The binder covers a largely helical face of a bacterial HEPN domain-containing protein, where lysines and other polar side chains surround a few hydrophobic and aromatic ones. Every structure and binding outcome here is computed, and nothing has been measured.

The target sequence is: MTEEVAALVKYRLQAAQDSLEEAELLLKEEKYRGAMNRVYYSMFYATLALLATRQLSAAKHSGVMSLFHKEFVKAGVFPKEVAKFLTIAFDLRTKSDYKDVMAPAKERVEELLGDAKVFVAKSREVAEELLTMRNVDNSSSGLESTGLIRGFTL

The starting binder, a minibinder of 87 residues, is: MEDLEDISLEEIFEILKEAAEEPENEEKSKQVYELVEIVIERLEEEDIDEKKEDRLKALAFRILYAFDDKRYEEASEIVDEFIEILQ

Modelled complex:
């Protein structure tokens, strides 16, 4: 179980990093709408990695946002000042989906790409910390000392 | 304050706009996060178009961060946009 969670977290963090690199390439080629799309997905995949540390999932993008806010931001596990970068990108995505909008300016893409790099780095840091805490808790001998069956967790 | 489980959306929006106009009122400011969560939960209970639901939830999250950033005029404007789309 713990190894499967760690593997999923690592996979999703890699997808987040890949999306950042794709955003940089698209920005370099002046493909601003595409770059912004990759910026959003970089933070979305990082958020999915965070949710995986708690074995949480949602079918809809807005459900992922709701879980992230409740379980990480409100809980104080993830800093609000970084979390807002995802909210900004989500707002832009939903605005584009809801009505026609112009392609974003280069400077806007550059700003949000920088923000996404901060978000992904913080997400990796938090996710890795949470995985380390799970490993420490699982390796504790406290439950074994009390006579609980080894490997059976309540 | 009373039990928020029975609060209407109209009452929620009124409180959010009042909180934006009177940021020194700690009682209303403390309720913002909980009130917005109630809005989000009610949106998930409604059978509405997915694009409309996503848009409304995005606005709800923006309200939270506008309050956190003390951008109260923006928060009030977002509430108005939310109400317009909901109608």

The binder's third helix lies across this face, with Ala58, Phe61 and Tyr65 against the target's Phe90, Met65, His69 and Thr87. Its second helix reaches the target's Ser66 and Lys74. Each trial alters the reference, meaning the best design so far.

Trial 1 combines p.Leu59Ala and p.Phe61Trp, and predicted affinity improves greatly. Both positions are in the third helix. Leu59 only grazes the target's Asp91, and alanine leaves it. Tryptophan keeps the phenylalanine's contacts with the target's Met65 and His69 and extends to Ser66 and Phe90. The binder's Glu81 gains a salt bridge to the target's Lys95, while its Arg55 loses polar links to Asp91 and Thr94. The broader ring plausibly fills the site better, though neither change is isolated. This becomes the reference.

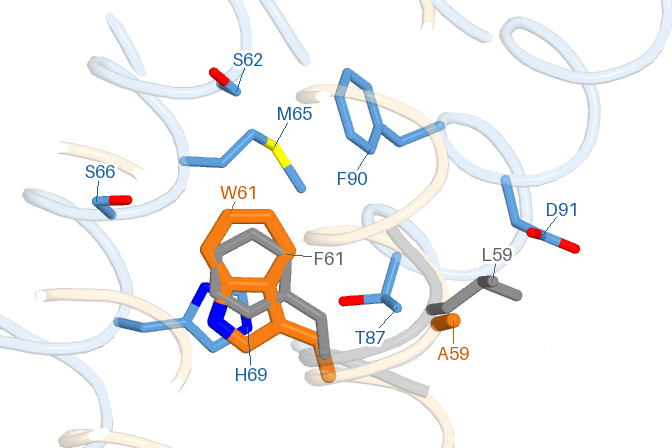
The changes p.Phe61Trp and p.Leu59Ala near the target's Met65, His69, Phe90 and Asp91, with old side chains gray, new ones orange and target residues blue. The close-ups each come from a single predicted structure, whose polar contacts are dashed; the description keeps to bonds found in a majority of the models.

In trial 2, p.Glu18Met with p.Trp61Leu is a large predicted loss for binding. Position 18, in the first helix, has no lasting contact either way. Leucine keeps the target's His69 but gives up Met65, Ser66 and Phe90, and the binder's Arg55 leaves Tyr98. Reduced packing may matter in this setting, but so may the distant methionine.

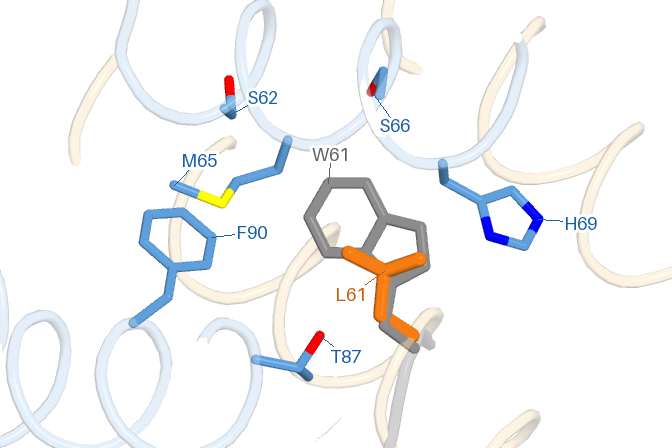
The change p.Trp61Leu among the target's Met65, Ser66, His69 and Phe90.

Trial 3 brings p.Glu50Arg and p.Glu81Arg, and this binder is expected to engage the target far less tightly than the reference does. Glu50, in the third helix, rests against the target's Lys60, and Glu81, in the fourth, pairs with Lys95. The variant cannot be placed reliably. Both charge reversals would put arginine near lysine, so repulsion is a reasonable guess.

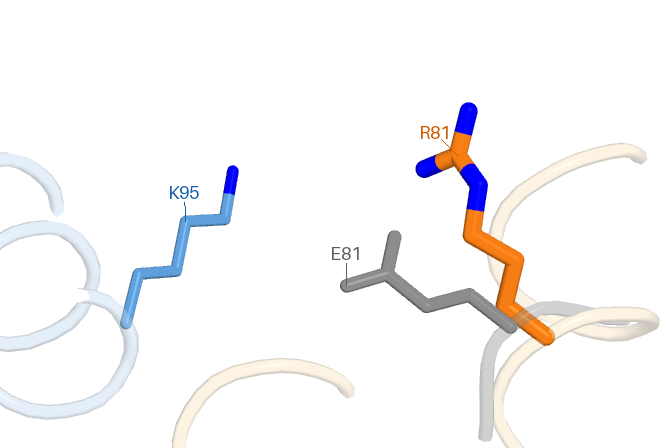
The change p.Glu81Arg with the target's Lys95.

With p.Glu44Met in trial 4, the modelled grip loosens sharply. Glu44, in the second helix, hydrogen-bonds to the target's Ser66, whereas methionine only brushes it. The binder's Trp61 picks up Ser62, evidently without compensating. This single change suggests that the serine hydroxyl needs a polar partner.

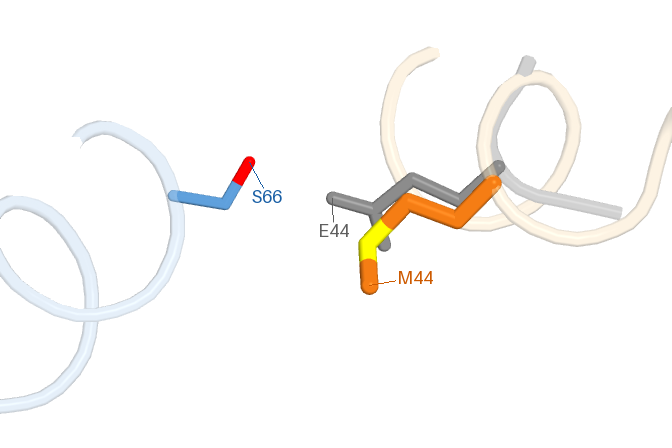
The change p.Glu44Met beside the target's Ser66.

The trial 5 variant, p.Arg55Val with p.Tyr65Arg, is predicted to bind far less tightly. In the reference, Arg55 lies against the target's Tyr98, while Tyr65 hydrogen-bonds to His69 and nestles among Lys80, Ala83, Lys84 and Thr87. No dependable complex emerges. Valine may lack the reach, and arginine would replace a flat ring with a positive charge between lysines.

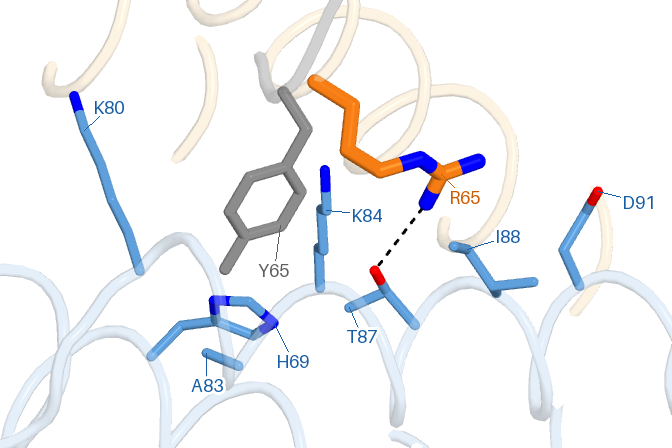
The change p.Tyr65Arg with the target's His69, Lys80, Lys84 and Thr87.

For p.Glu44Tyr with p.Arg55Lys, trial 6, computed affinity declines steeply. The binder's position is too uncertain to tell what becomes of the old contacts with the target's Ser66 and Tyr98. Tyrosine can hydrogen-bond but is much bulkier than glutamate, and lysine keeps arginine's charge without its flat guanidinium group. Either could be responsible.

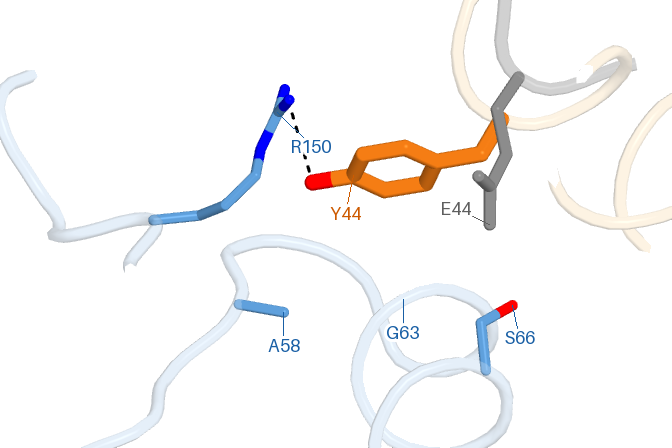
The change p.Glu44Tyr near the target's Gly63 and Ser66.

In trial 7, p.Arg55Tyr with p.Tyr65Glu is a heavy loss for predicted binding, again without a trustworthy complex. Glutamate might seem suited to the target's Lys80 and Lys84, but it lacks the ring that lies against them and Thr87. With both charges now tried at position 65, I suspect the aromatic surface matters, although the contact between Arg55 and the target's Tyr98 is also put at risk each time.

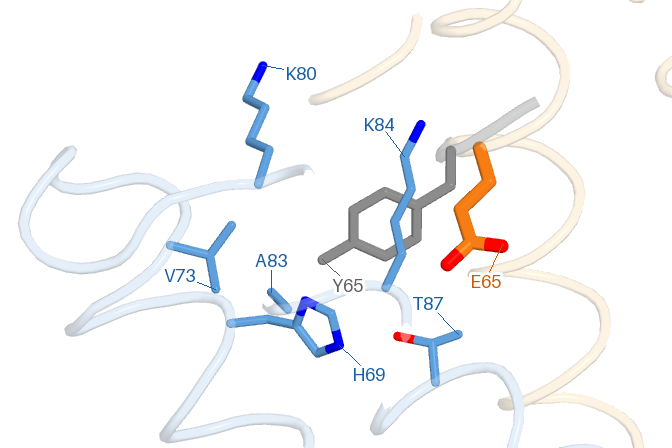
The change p.Tyr65Glu with the target's His69, Lys80, Ala83, Lys84 and Thr87.

The binder bearing p.Arg55Ile and p.Ala58Leu, trial 8, is modelled to engage much less tightly than the reference. Isoleucine loses the target's Tyr98. Leucine keeps the alanine's contacts with Phe90 and Asp91 and adds Thr94, but the binder's Lys57 no longer rests against Ser62, and its Arg62 loses the salt bridge to Asp91. The larger residue may be wedging the helix away, though the pair cannot be separated.

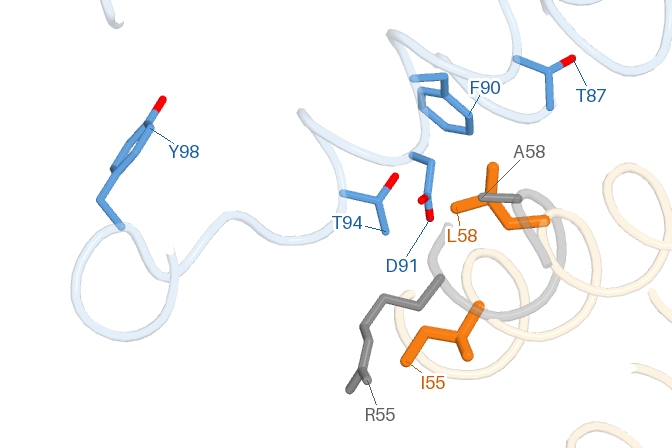
The changes p.Ala58Leu and p.Arg55Ile near the target's Phe90, Asp91, Thr94 and Tyr98.

Trial 9 pairs p.Glu44Met with p.Arg62Phe, and the predicted grip loosens greatly, leaving the binding arrangement unresolved. Phenylalanine cannot form the salt bridge that Arg62 makes with the target's Asp91. Since Met44, which cannot replace the bond to Ser66, already does badly alone, we learn little about position 62.

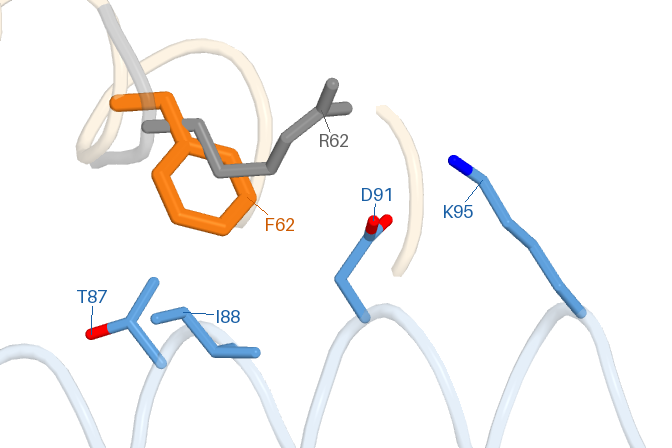
The change p.Arg62Phe with the target's Thr87, Ile88, Asp91 and Lys95.

Trial 10 makes p.Leu64Phe alone, and the variant is expected to bind more tightly. Leu64, in the third helix, has no persistent contact, whereas phenylalanine reaches the target's Lys80. A lysine's hydrocarbon stem is a good surface for a ring, which probably explains the gain. Phe64 joins the reference.

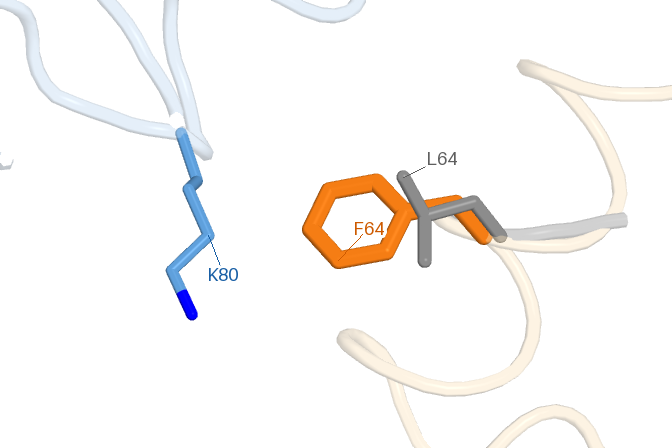
The change p.Leu64Phe beside the target's Lys80.

For p.Glu44Phe, trial 11, predicted affinity drops a long way. The ring makes no stable contact, so the hydrogen bond to the target's Ser66 disappears. The binder's Lys57 also leaves Ser62, and its Tyr33 loses a bond to the backbone of His69. As with methionine, a hydrophobic side chain seems unsuited to this polar patch.

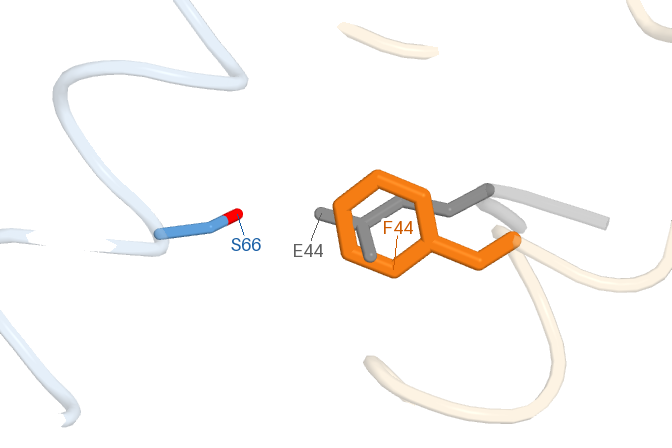
The change p.Glu44Phe beside the target's Ser66.

In trial 12, p.Lys57Val with p.Trp61Leu is a computed gain for binding. Valine still touches the target's Ser62 but cannot hydrogen-bond to it. The binder's Asp54 also loses its bond to that serine, and Glu53 takes over. Leucine trades the target's Met65, Ser66 and Phe90 for Thr87 while keeping His69, which the binder's Phe64 now also reaches. Tyr33 drops out of the interface.

Leu61 was part of the loss in trial 2, so its value may depend on having Val57 and Phe64 nearby, or Met18 may have caused that loss. Both changes are carried forward.

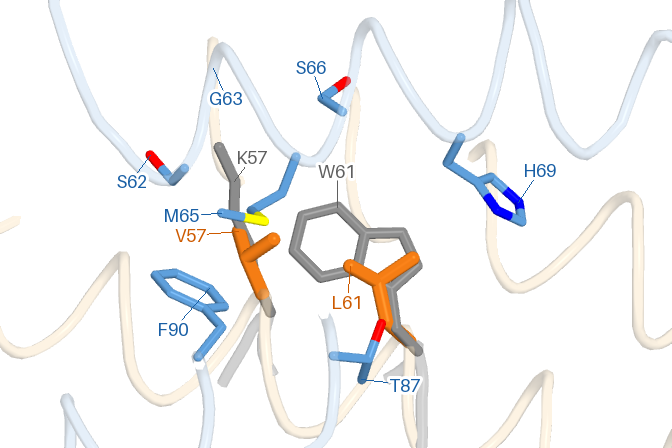
The changes p.Trp61Leu and p.Lys57Val near the target's Ser62, Met65, His69 and Thr87.

With p.Arg62Trp and p.Phe64Gln in trial 13, the binder is predicted to engage far less tightly than the reference. Tryptophan lies against the target's Thr87, Ile88 and Asp91, but offers Asp91 a hydrogen bond in place of a salt bridge. Glutamine loses the phenylalanine's contacts with His69 and Lys80. The new packing apparently does not make up for the missing charge pair, the missing ring, or both.

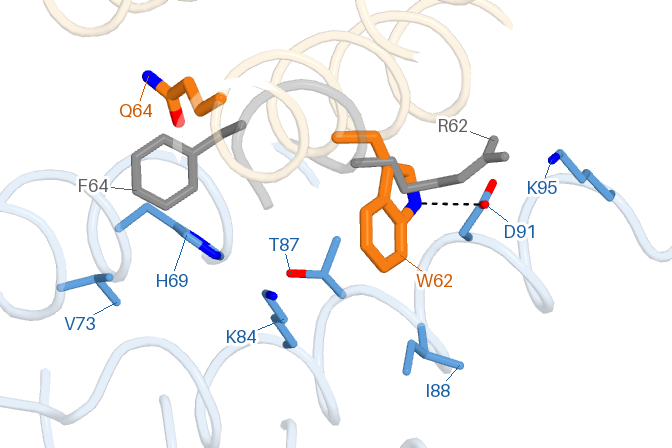
The changes p.Arg62Trp and p.Phe64Gln with the target's His69, Thr87, Ile88 and Asp91.

Trial 14 introduces p.Ser29Gln, p.Tyr33Ser, p.Glu44Gln and p.Ile85Val, and the modelled grip tightens. Positions 29 and 85, in the second and fourth helices, make no regular contact before or after. Ser33 hydrogen-bonds to the target's Lys74, where tyrosine had become idle. Gln44 keeps the bond to Ser66 and adds one to the backbone of Ser62, as suits an amide that can both donate and accept. The binder's Lys51 and Arg55 also gain Asp97 and Thr94, respectively, while its Glu50 leaves Lys60. The new hydrogen bonds are a plausible explanation, but no change can be credited alone. All four enter the reference.

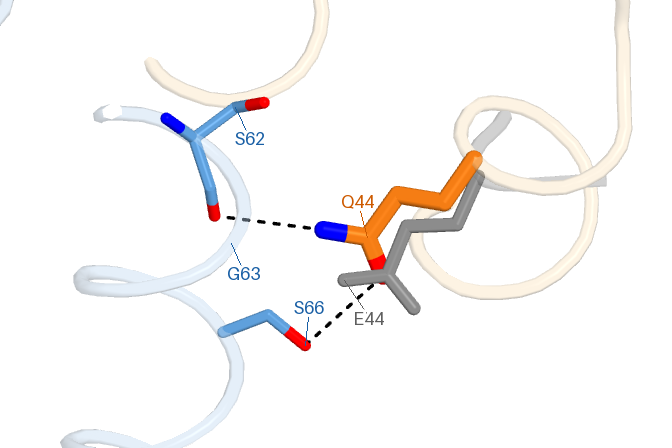
The change p.Glu44Gln with the target's Ser62, Gly63 and Ser66.

The p.Ser33Asp variant of trial 15 is expected to bind about as tightly as the reference. Aspartate touches the target's Lys74 without keeping the serine's hydrogen bond or forming a salt bridge, and the binder's Glu50 regains Lys60. An opposite charge nearby seems to bring no automatic benefit. Ser33 stays.

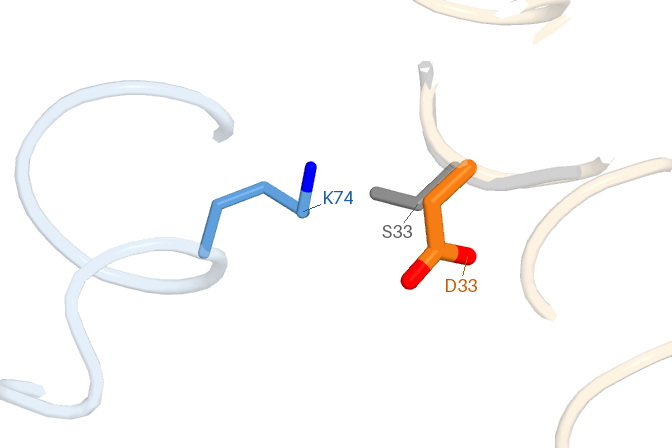
The change p.Ser33Asp beside the target's Lys74.

For trial 16, with p.Glu34Gln, p.Glu37His, p.Leu61Phe and p.Arg62Trp, predicted affinity falls substantially. In the second helix, Gln34 loses a faint contact with the target's Lys74, and His37 touches Lys70 but forfeits the glutamate's salt bridges to Lys70 and Lys74. Phe61 exchanges Thr87 for Met65, and Trp62 again gives up the salt bridge to Asp91. The binder's Arg55 also leaves Thr94 and Tyr98. The lost charge pairs are likely suspects, though none is tested alone.

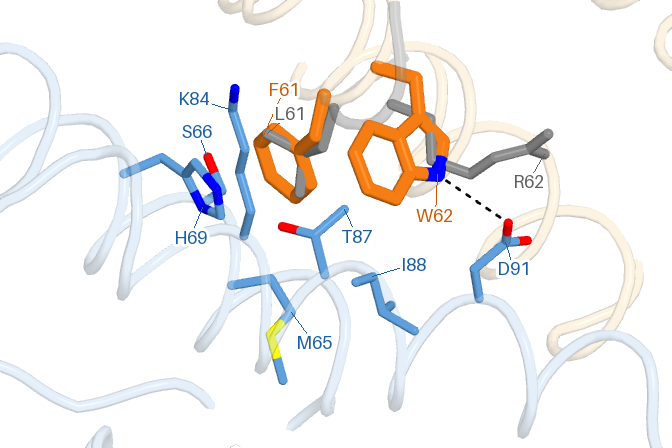
The changes p.Arg62Trp and p.Leu61Phe near the target's Met65, His69, Thr87, Ile88 and Asp91.

In trial 17, p.Lys51Asn, p.Asp54Asn, p.Leu61Ser and p.Phe64His together are a large predicted loss for binding. Asn51 leaves the target's Asp97 and only skims Tyr98. Asn54 keeps Phe90 but loses the salt bridge to Arg93. Ser61 loses His69 and scarcely meets Thr87, while His64 holds neither His69 nor Lys80. Both charge pairing and hydrophobic packing thin out along the third helix, so the cost may be shared.

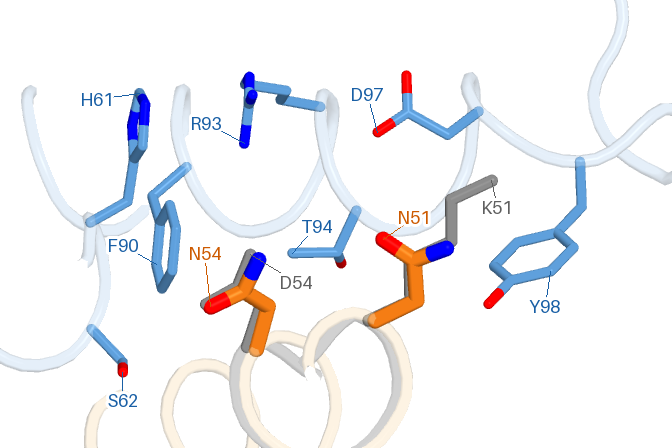
The changes p.Asp54Asn and p.Lys51Asn with the target's Phe90, Arg93, Asp97 and Tyr98.

The best design overall is that of trial 14, with a confidently modelled interface and far better predicted binding than the start. It carries p.Ser29Gln, p.Tyr33Ser, p.Glu44Gln, p.Lys57Val, p.Leu59Ala, p.Phe61Leu, p.Leu64Phe and p.Ile85Val.

Its sequence is: MEDLEDISLEEIFEILKEAAEEPENEEKQKQVSELVEIVIERLQEEDIDEKKEDRLVAAALRIFYAFDDKRYEEASEIVDEFIEVLQ

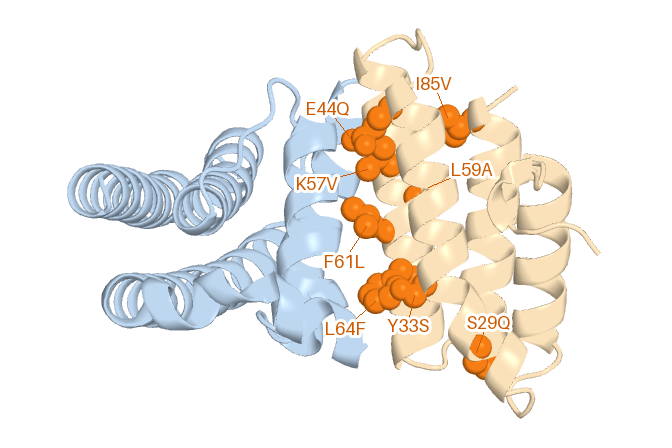
The whole final complex, with the target pale blue, the binder pale orange and side chains that differ from the start as orange spheres.

For this target, the predictions favor a helix with a hydrophobic center and polar flanks. At the center, they favor small Ala58 against the target's Phe90 and Asp91, leucine or tryptophan at 61 against His69 depending on its neighbors, and rings at 64 and 65 along the target's Lys80 and Lys84. At position 44, they favor glutamine or glutamate, able to hydrogen-bond to the target's Ser66, while position 33 accepts serine or aspartate.

Around that center, the best model pairs the binder's Glu37, Glu53, Asp68, Asp69 and Glu81 with target lysines, its Asp54 with Arg93 and its Arg62 with Asp91, and lays its Arg55 against Tyr98. The clearest thing to avoid is a hydrophobic residue at 44. On the weaker evidence of combined changes, the predictions also disfavor replacing Arg55, enlarging Ala58, putting polar or charged residues in place of the central leucine and rings, and neutralizing or reversing the paired charges.